# Designing a nanobody against an Acetobacterium helix-turn-helix protein

The target is a helix-turn-helix domain-containing protein from Acetobacterium.

Target sequence: MYLEERLEAIERKQEEIISQNTVILTLLKQEREPNLTFLSTKDFAEKAAISYAVARRIIKNGVLPEPICLKVAGQDRIHWPKFCEWLAVPGNAKKLEKI

Starting nanobody, numbered sequentially along the chain: QVQLVESGGGSVQAGGSLRLSCAASGQIDDNYNVGWFRQAPGKEREGVAALRPRFGVTYYADSVKGRFTVSLDNAKNTVYLQMNSLKPEDTALYYCAATKRIFADPADPSDYDYWGQGTQVTVSA

The two are predicted to dock like this:
Amino acid sequence: MYLEERLEAIERKQEEIISQNTVILTLLKQEREPNLTFLSTKDFAEKAAISYAVARRIIKNGVLPEPICLKVAGQDRIHWPKFCEWLAVPGNAKKLEKI
Amino acid sequence: QVQLVESGGGSVQAGGSLRLSCAASGQIDDNYNVGWFRQAPGKEREGVAALRPRFGVTYYADSVKGRFTVSLDNAKNTVYLQMNSLKPEDTALYYCAATKRIFADPADPSDYDYWGQGTQVTVSA
Repeated sequence: MYLEERLEAIERKQEEIISQNTVILTLLKQEREPNLTFLSTKDFAEKAAISYAVARRIIKNGVLPEPICLKVAGQDRIHWPKFCEWLAVPGNAKKLEKI
Repeated sequence: QVQLVESGGGSVQAGGSLRLSCAASGQIDDNYNVGWFRQAPGKEREGVAALRPRFGVTYYADSVKGRFTVSLDNAKNTVYLQMNSLKPEDTALYYCAATKRIFADPADPSDYDYWGQGTQVTVSA
């Protein structure tokens, strides 16, 4: 392999690393809302220790009543304390297993 | 793994009080659901009270509301059940139970992974 080709391969690798680091820095700077009473779907999934797909399915199927799940500016929000209270009611956790 | 050991059971006359303790050998962090269950002779095990430590959310069976209080002492890694105004119907073997399942039904014993051996409570008329 000629020296010029090796240098180009190194430069391509460096550009890939810079691009990956740029994405990582962007994600780190995109802090989730510090007020965790009303969670996004992603924050709900993380806090409930479930996949994002499961969290979306729970929200989409309408299992959570309106005081717990509601739309704010067209986006779904989960009232985390009310969700925890709702889970404490017998039978409600079983509704989540069926979806 | 968590090991649970109940204590504080005994015999008491109706209207009396008892405090049950559940000592955990492993650290119970905020992600655990902890509950008290009881089983009277010839009956199925039923949920009595449950606690979610991070948010302080509690469940109480209708038969014990206003009389029983569940609490947690983080420093001692111990869950308590304060039982006041005891009735003969409260006579049972009382179990402490715990799980990391956030979707645990507080009335369903099968949703709990860790169990103590139980402590007997006997309430005389």

All structures and binding effects described here are computed, not measured.

## The CDR2 and CDR3 contacts

Problem 1. What happens when the starting binder takes p.Thr58Lys in CDR2 and p.Ile102Thr in CDR3?

Solution. The modelled interface improves, and both mutations enter the baseline, the best design so far. Position 58 only grazes target Ala88 with either side chain. Ile102 brushes target Ala48 and Leu87, whereas Thr102 rests against target loop residue Ile50. The smaller threonine may fit better, but this round cannot separate the two mutations.

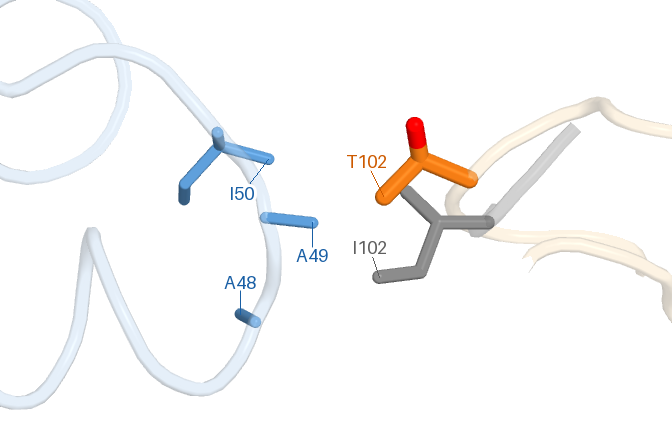
Mutation p.Ile102Thr near target Ala48, Ala49 and Ile50, with the old binder laid onto the new pose (old side chain gray, new orange, target blue). Each close-up shows one of several predicted models, with close polar atoms joined by dashes; a bond that most other predictions lack is treated as absent in the text.

Problem 2. How does p.Phe55Leu in CDR2 fare?

Solution. It is predicted to be very harmful and is dropped. Binder Phe55 lies against the target's helical residues Ala48, Trp80, Phe83, Cys84 and Leu87, while leucine reaches only Trp80. Binder Arg54 also leaves target Ala48, gaining a hydrogen bond to the Glu46 backbone. Leucine is probably too small to cover this hydrophobic patch.

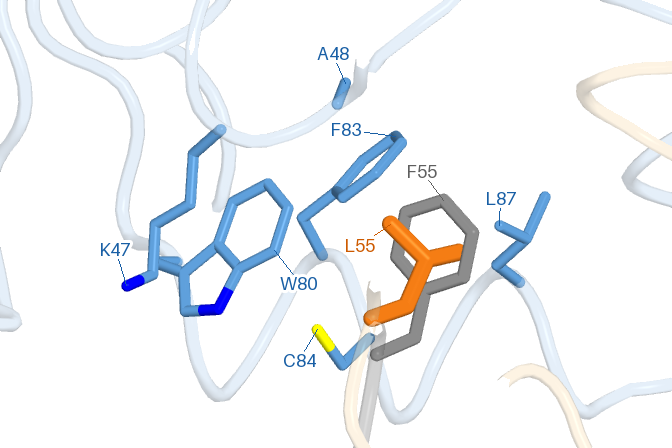
Mutation p.Phe55Leu near target Ala48, Trp80, Phe83, Cys84 and Leu87.

Problem 3. What follows from pairing p.Phe103Tyr with p.Asp108Glu in CDR3?

Solution. The pair is computed to be strongly unfavorable, so the baseline stands. Binder Phe103 sits among target Ile50, Ile58, Phe83, Leu87, Ala93 and Leu96, and binder Asp108 forms a salt bridge with target Lys94. The variant cannot be placed reliably. A hydroxyl in a nonpolar pocket or a longer acid could be responsible.

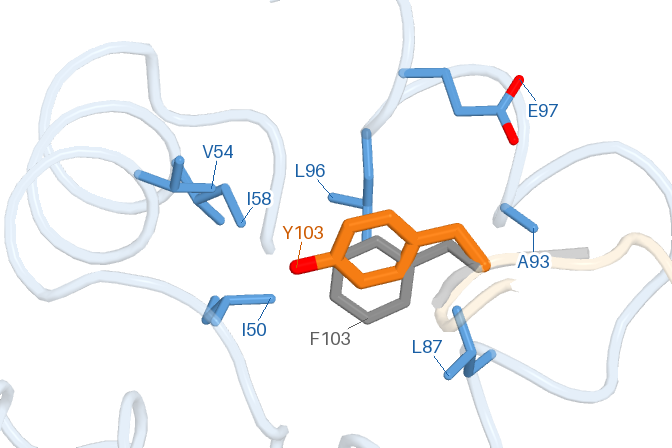
Mutation p.Phe103Tyr near target Ile50, Ile58, Leu87 and Leu96.

Problem 4. What does p.Phe55Trp do in CDR2?

Solution. The modelled interface deteriorates, and phenylalanine stays. Tryptophan keeps target Ala48, Trp80 and Leu87 but misses Phe83 and Cys84. Binder Arg54 loses both its contact with target Ala48 and its hydrogen bond to the Lys47 backbone. Since a smaller and a larger side chain each fall short, shape seems to matter here.

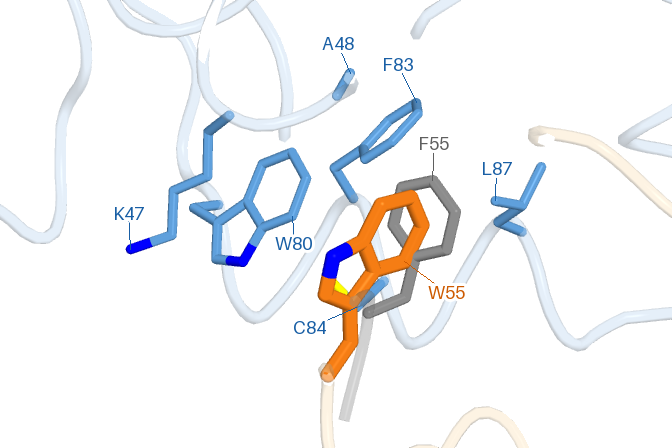
Mutation p.Phe55Trp near target Ala48, Trp80, Phe83, Cys84 and Leu87.

Problem 5. What is the effect of p.Tyr59Arg in CDR2 with p.Asp105Tyr in CDR3?

Solution. The predicted effect is strongly negative, and neither is kept. In the baseline, binder Tyr59 and Asp105 both touch target loop residue Pro90. Asp105 also meets target Lys94 and hydrogen-bonds to the Gly91 backbone. The variant has no dependable binding mode, perhaps because its hold on this loop is disturbed.

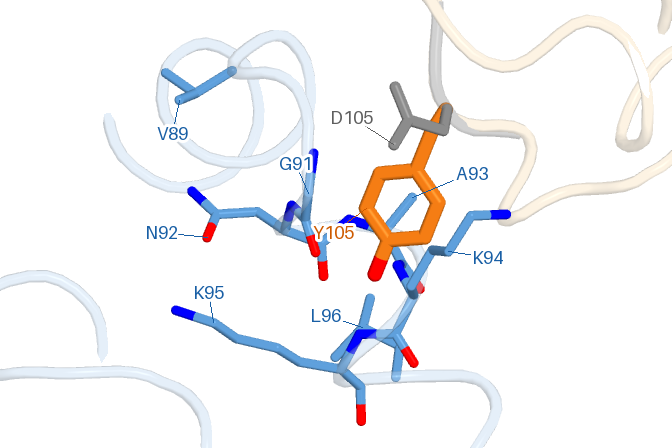
Mutation p.Asp105Tyr near target Gly91 and Lys94, with the variant laid onto the earlier design's pose.

Problem 6. How do p.Phe103Leu and p.Asp105Leu perform together in CDR3?

Solution. They are expected to hurt badly and are discarded. Again the binder's placement is uncertain. Leucine offers less bulk than Phe103 for the target's hydrophobic pocket, and its side chain cannot hydrogen-bond to target Gly91 in place of Asp105. Either loss could matter.

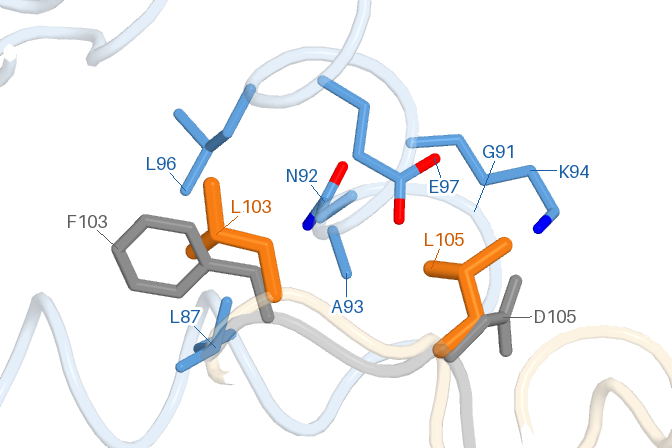
Mutations p.Phe103Leu and p.Asp105Leu near target Leu87, Gly91, Lys94 and Leu96, with the variant laid onto the earlier design's pose.

## Around the CDR2 loop

Problem 7. What does the charge reversal p.Arg54Asp do?

Solution. It is predicted to be harmless but brings no gain, so arginine remains. Binder Arg54 touches target Ala48 and Ala49 and hydrogen-bonds to the Lys47 backbone, while aspartate makes no lasting contact. Binder Phe55 also loses target Phe83, and binder Phe103 loses target Ile58. The contacts do not explain why these losses cost so little.

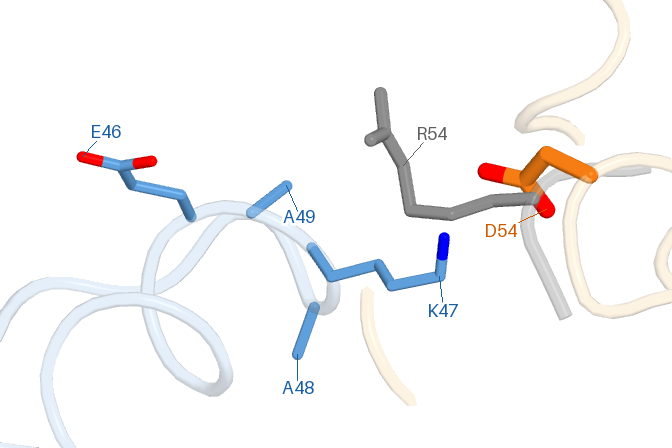
Mutation p.Arg54Asp near target Lys47, Ala48 and Ala49.

Problem 8. How does the binder respond to p.Arg52Leu?

Solution. This mutation is computed to be favorable and joins the baseline. Arg52 has no stable partner on the target, but Leu52 settles against target Leu87. Binder Pro106 gains contact with target Ala88, although binder Arg54 gives up its hydrogen bond to target Lys47. A nonpolar side chain plausibly suits this hydrophobic helix face better than a charge.

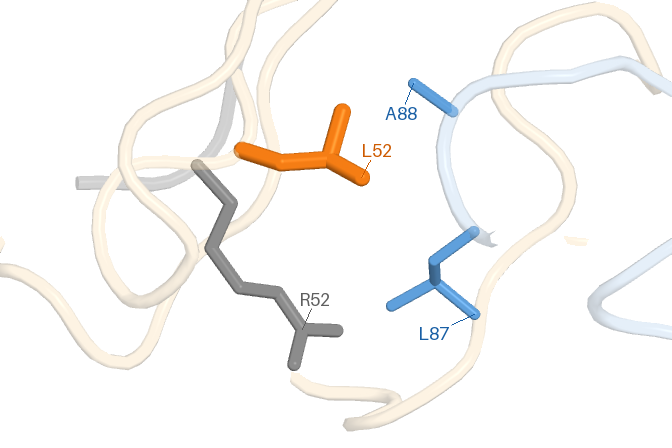
Mutation p.Arg52Leu near target Leu87 and Ala88.

Problem 9. What comes of p.Lys58Ser?

Solution. The predicted effect is positive, and serine is carried forward. Like lysine, it only skims target Ala88. The one new feature is that binder Arg101 approaches the similarly charged target Lys94, so the contacts do not account for the gain.

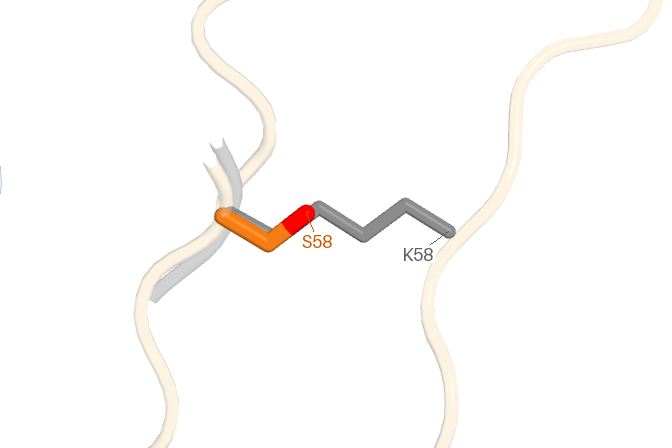
Mutation p.Lys58Ser, with no target residue close enough to draw.

## Positions in CDR3 and CDR1

Problem 10. What does p.Lys100Glu in CDR3 change?

Solution. The mutation is computed to be neutral and is not adopted. Neither side chain engages the target consistently, which may be why the sign of the charge matters little.

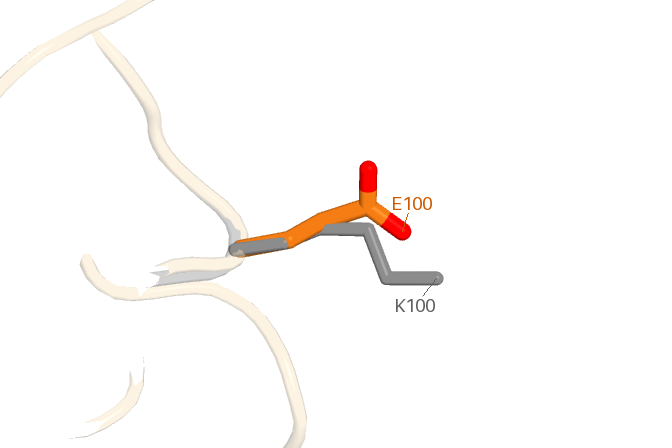
Mutation p.Lys100Glu, with no target residue close enough to draw.

Problem 11. How does p.Asp105Trp fare in CDR3?

Solution. The modelled interface deteriorates sharply, and aspartate is retained. Tryptophan keeps target Pro90 and adds Lys94, but the hydrogen bond to the Gly91 backbone disappears. Binder Leu52 and Val57 lose target Leu87 and Glu85, respectively. New contacts from binder Arg54 to target Lys47 and binder Thr102 to target Ile50 do not compensate. This single mutation suggests that the target loop prefers a small hydrogen-bond acceptor to bulk, consistent with rounds 5 and 6.

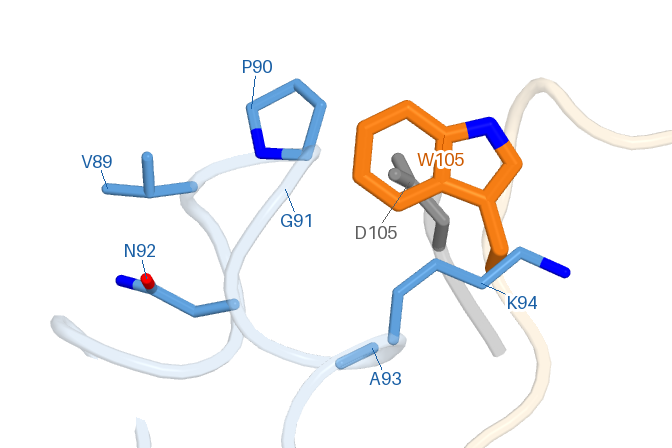
Mutation p.Asp105Trp near target Pro90, Gly91 and Lys94.

Problem 12. What if p.Asp29Ser in CDR1 accompanies p.Lys100Glu?

Solution. The predicted effect is negligible, and the baseline is unchanged. Neither position makes a persistent target contact before or after. Binder Arg101 moves away from target Lys94, with no evident benefit.

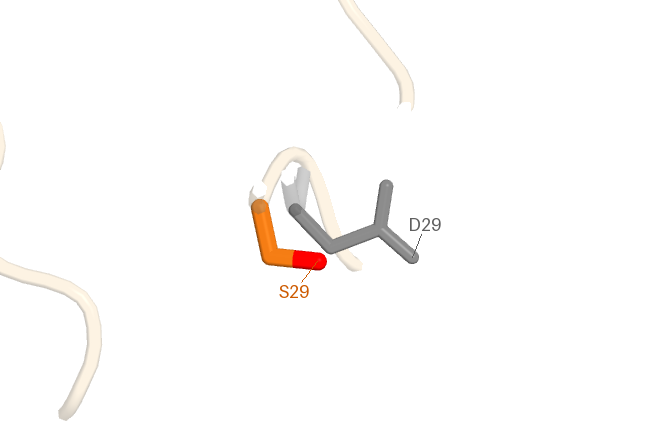
Mutation p.Asp29Ser, with no target residue close enough to draw.

## The target's helix face and neighboring loops

Problem 13. How does p.Phe55Leu behave in the current baseline?

Solution. It is again expected to hurt severely and is set aside. Leucine now reaches target Trp80, Cys84 and Leu87, but lacks phenylalanine's contacts with Ala48 and Phe83. Binder Leu52 loses target Leu87, and binder Arg54 loses target Ala48 and Ala49, although binder Phe103 picks up Ala48. The phenyl ring appears to support its neighbors' contacts too.

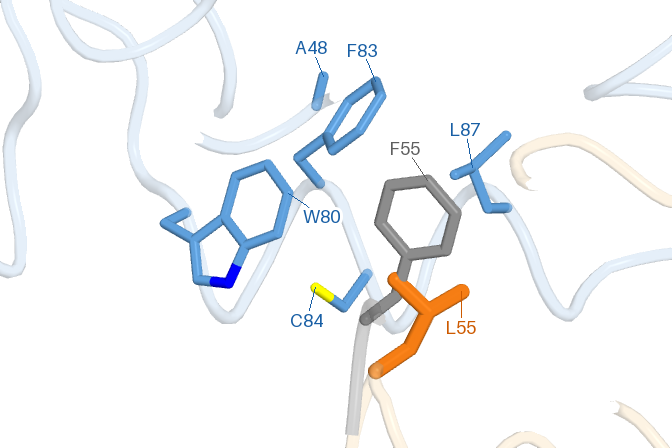
Mutation p.Phe55Leu near target Ala48, Trp80, Phe83, Cys84 and Leu87.

Problem 14. What is the result of p.Val57His in CDR2?

Solution. Histidine is computed to be unfavorable, so valine stays. Binder Val57 lies along the target helix at Cys84, Glu85 and Ala88, and histidine loses Ala88. A compact, branched side chain probably fits this surface better than a polar ring.

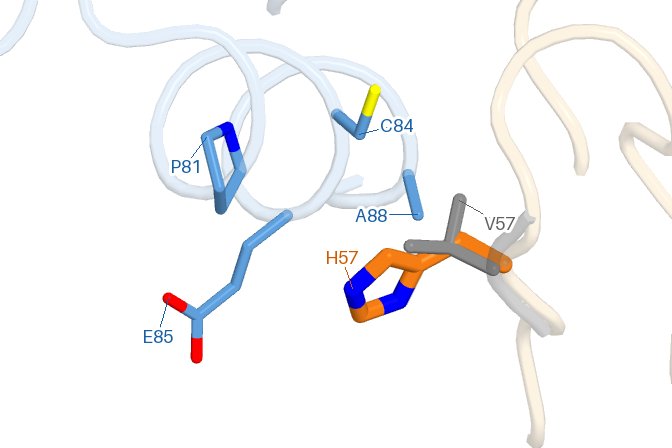
Mutation p.Val57His near target Cys84, Glu85 and Ala88.

Problem 15. How does p.Tyr59Phe in CDR2 combine with p.Ala104Glu in CDR3?

Solution. The combination is predicted to be very harmful and is rejected. Binder Tyr59 touches target Pro90 and binder Ala104 grazes target Ala93, but neither replacement holds a contact. The binder changes position, its Leu52 leaving target Leu87 and its Arg54 leaving target Ala48 and Ala49. The missing hydroxyl, the added acid or both may be the cause.

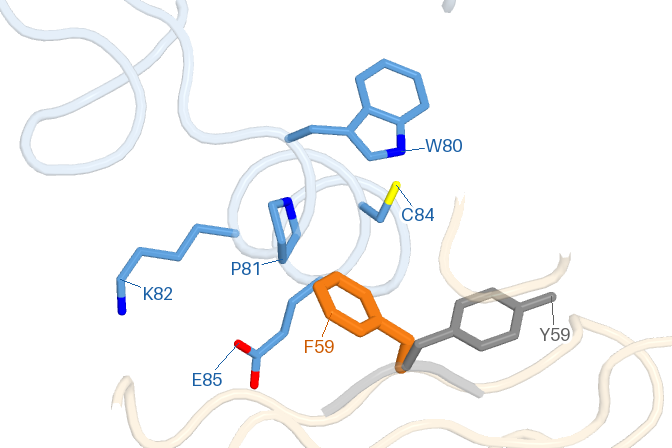
Mutation p.Tyr59Phe near target Trp80, Cys84 and Glu85, with the old binder laid onto the new pose.

Problem 16. What happens with p.Phe103Tyr and p.Asp111Gln in CDR3?

Solution. The predicted effect is negative, and the baseline holds. Tyr103 keeps target Ile50, Phe83, Leu87 and Leu96 and hydrogen-bonds to the Ala48 backbone, but loses Ile58. Gln111 touches target Lys94 without aspartate's salt bridge, and sheds a like-charge approach to target Glu97. Binder Asp105 gains a salt bridge to Lys94, while binder Arg101 moves away from it. Poorer pocket filling or the lost charge could explain the decline.

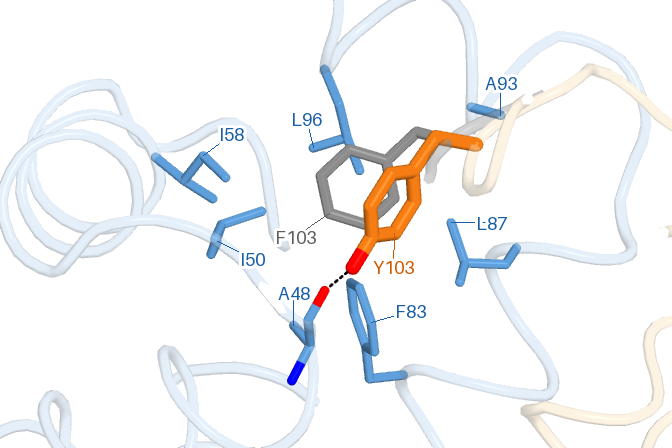
Mutation p.Phe103Tyr near target Ala48, Ile50, Ile58, Phe83, Leu87 and Leu96.

## The resulting interface

The best design comes from round 9 and carries p.Arg52Leu, p.Thr58Ser and p.Ile102Thr. It is predicted to bind far better than the starting nanobody, with a confidently modelled interface.

Final sequence: QVQLVESGGGSVQAGGSLRLSCAASGQIDDNYNVGWFRQAPGKEREGVAALLPRFGVSYYADSVKGRFTVSLDNAKNTVYLQMNSLKPEDTALYYCAATKRTFADPADPSDYDYWGQGTQVTVSA

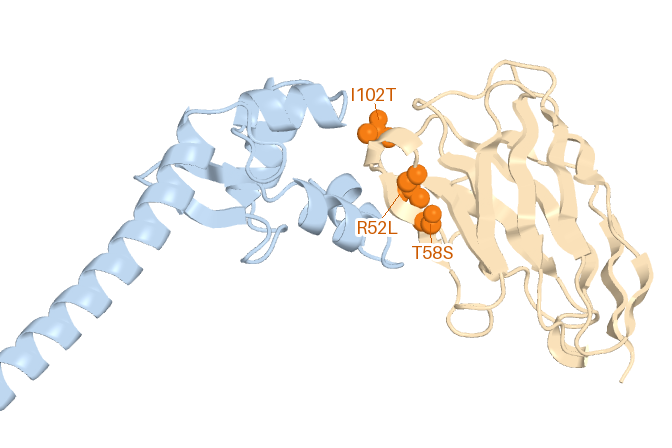
The final complex, with the target pale blue, the binder pale orange and side chains that differ from the start as orange spheres.

## What this target wants from a binder

The predictions favor a closely fitted hydrophobic core. Binder Phe55 covers the patch around target Trp80 and Phe83, and Phe103 fills the pocket lined by target Ile50, Ile58 and Leu96, although position 103 is never varied alone. Binder Leu52 and Val57 add compact nonpolar contacts along the target helix from Cys84 to Ala88.

Around this core, the favored design has binder Asp105 hydrogen-bonded to target Gly91 and binder Tyr59 and Ala107 against target Pro90. Binder Asp108 and Asp111 pair with target Lys94, and binder Arg101 with target Glu97, though these salt bridges are not tested individually. Serine is preferred to lysine at binder position 58, while positions 29, 54 and 100 tolerate the changes tried.

The predictions argue against leucine or tryptophan at binder position 55, histidine at 57 and bulky replacements at 105. Changes at 59 and 103 call for caution, since every pair that includes one is computed to be unfavorable.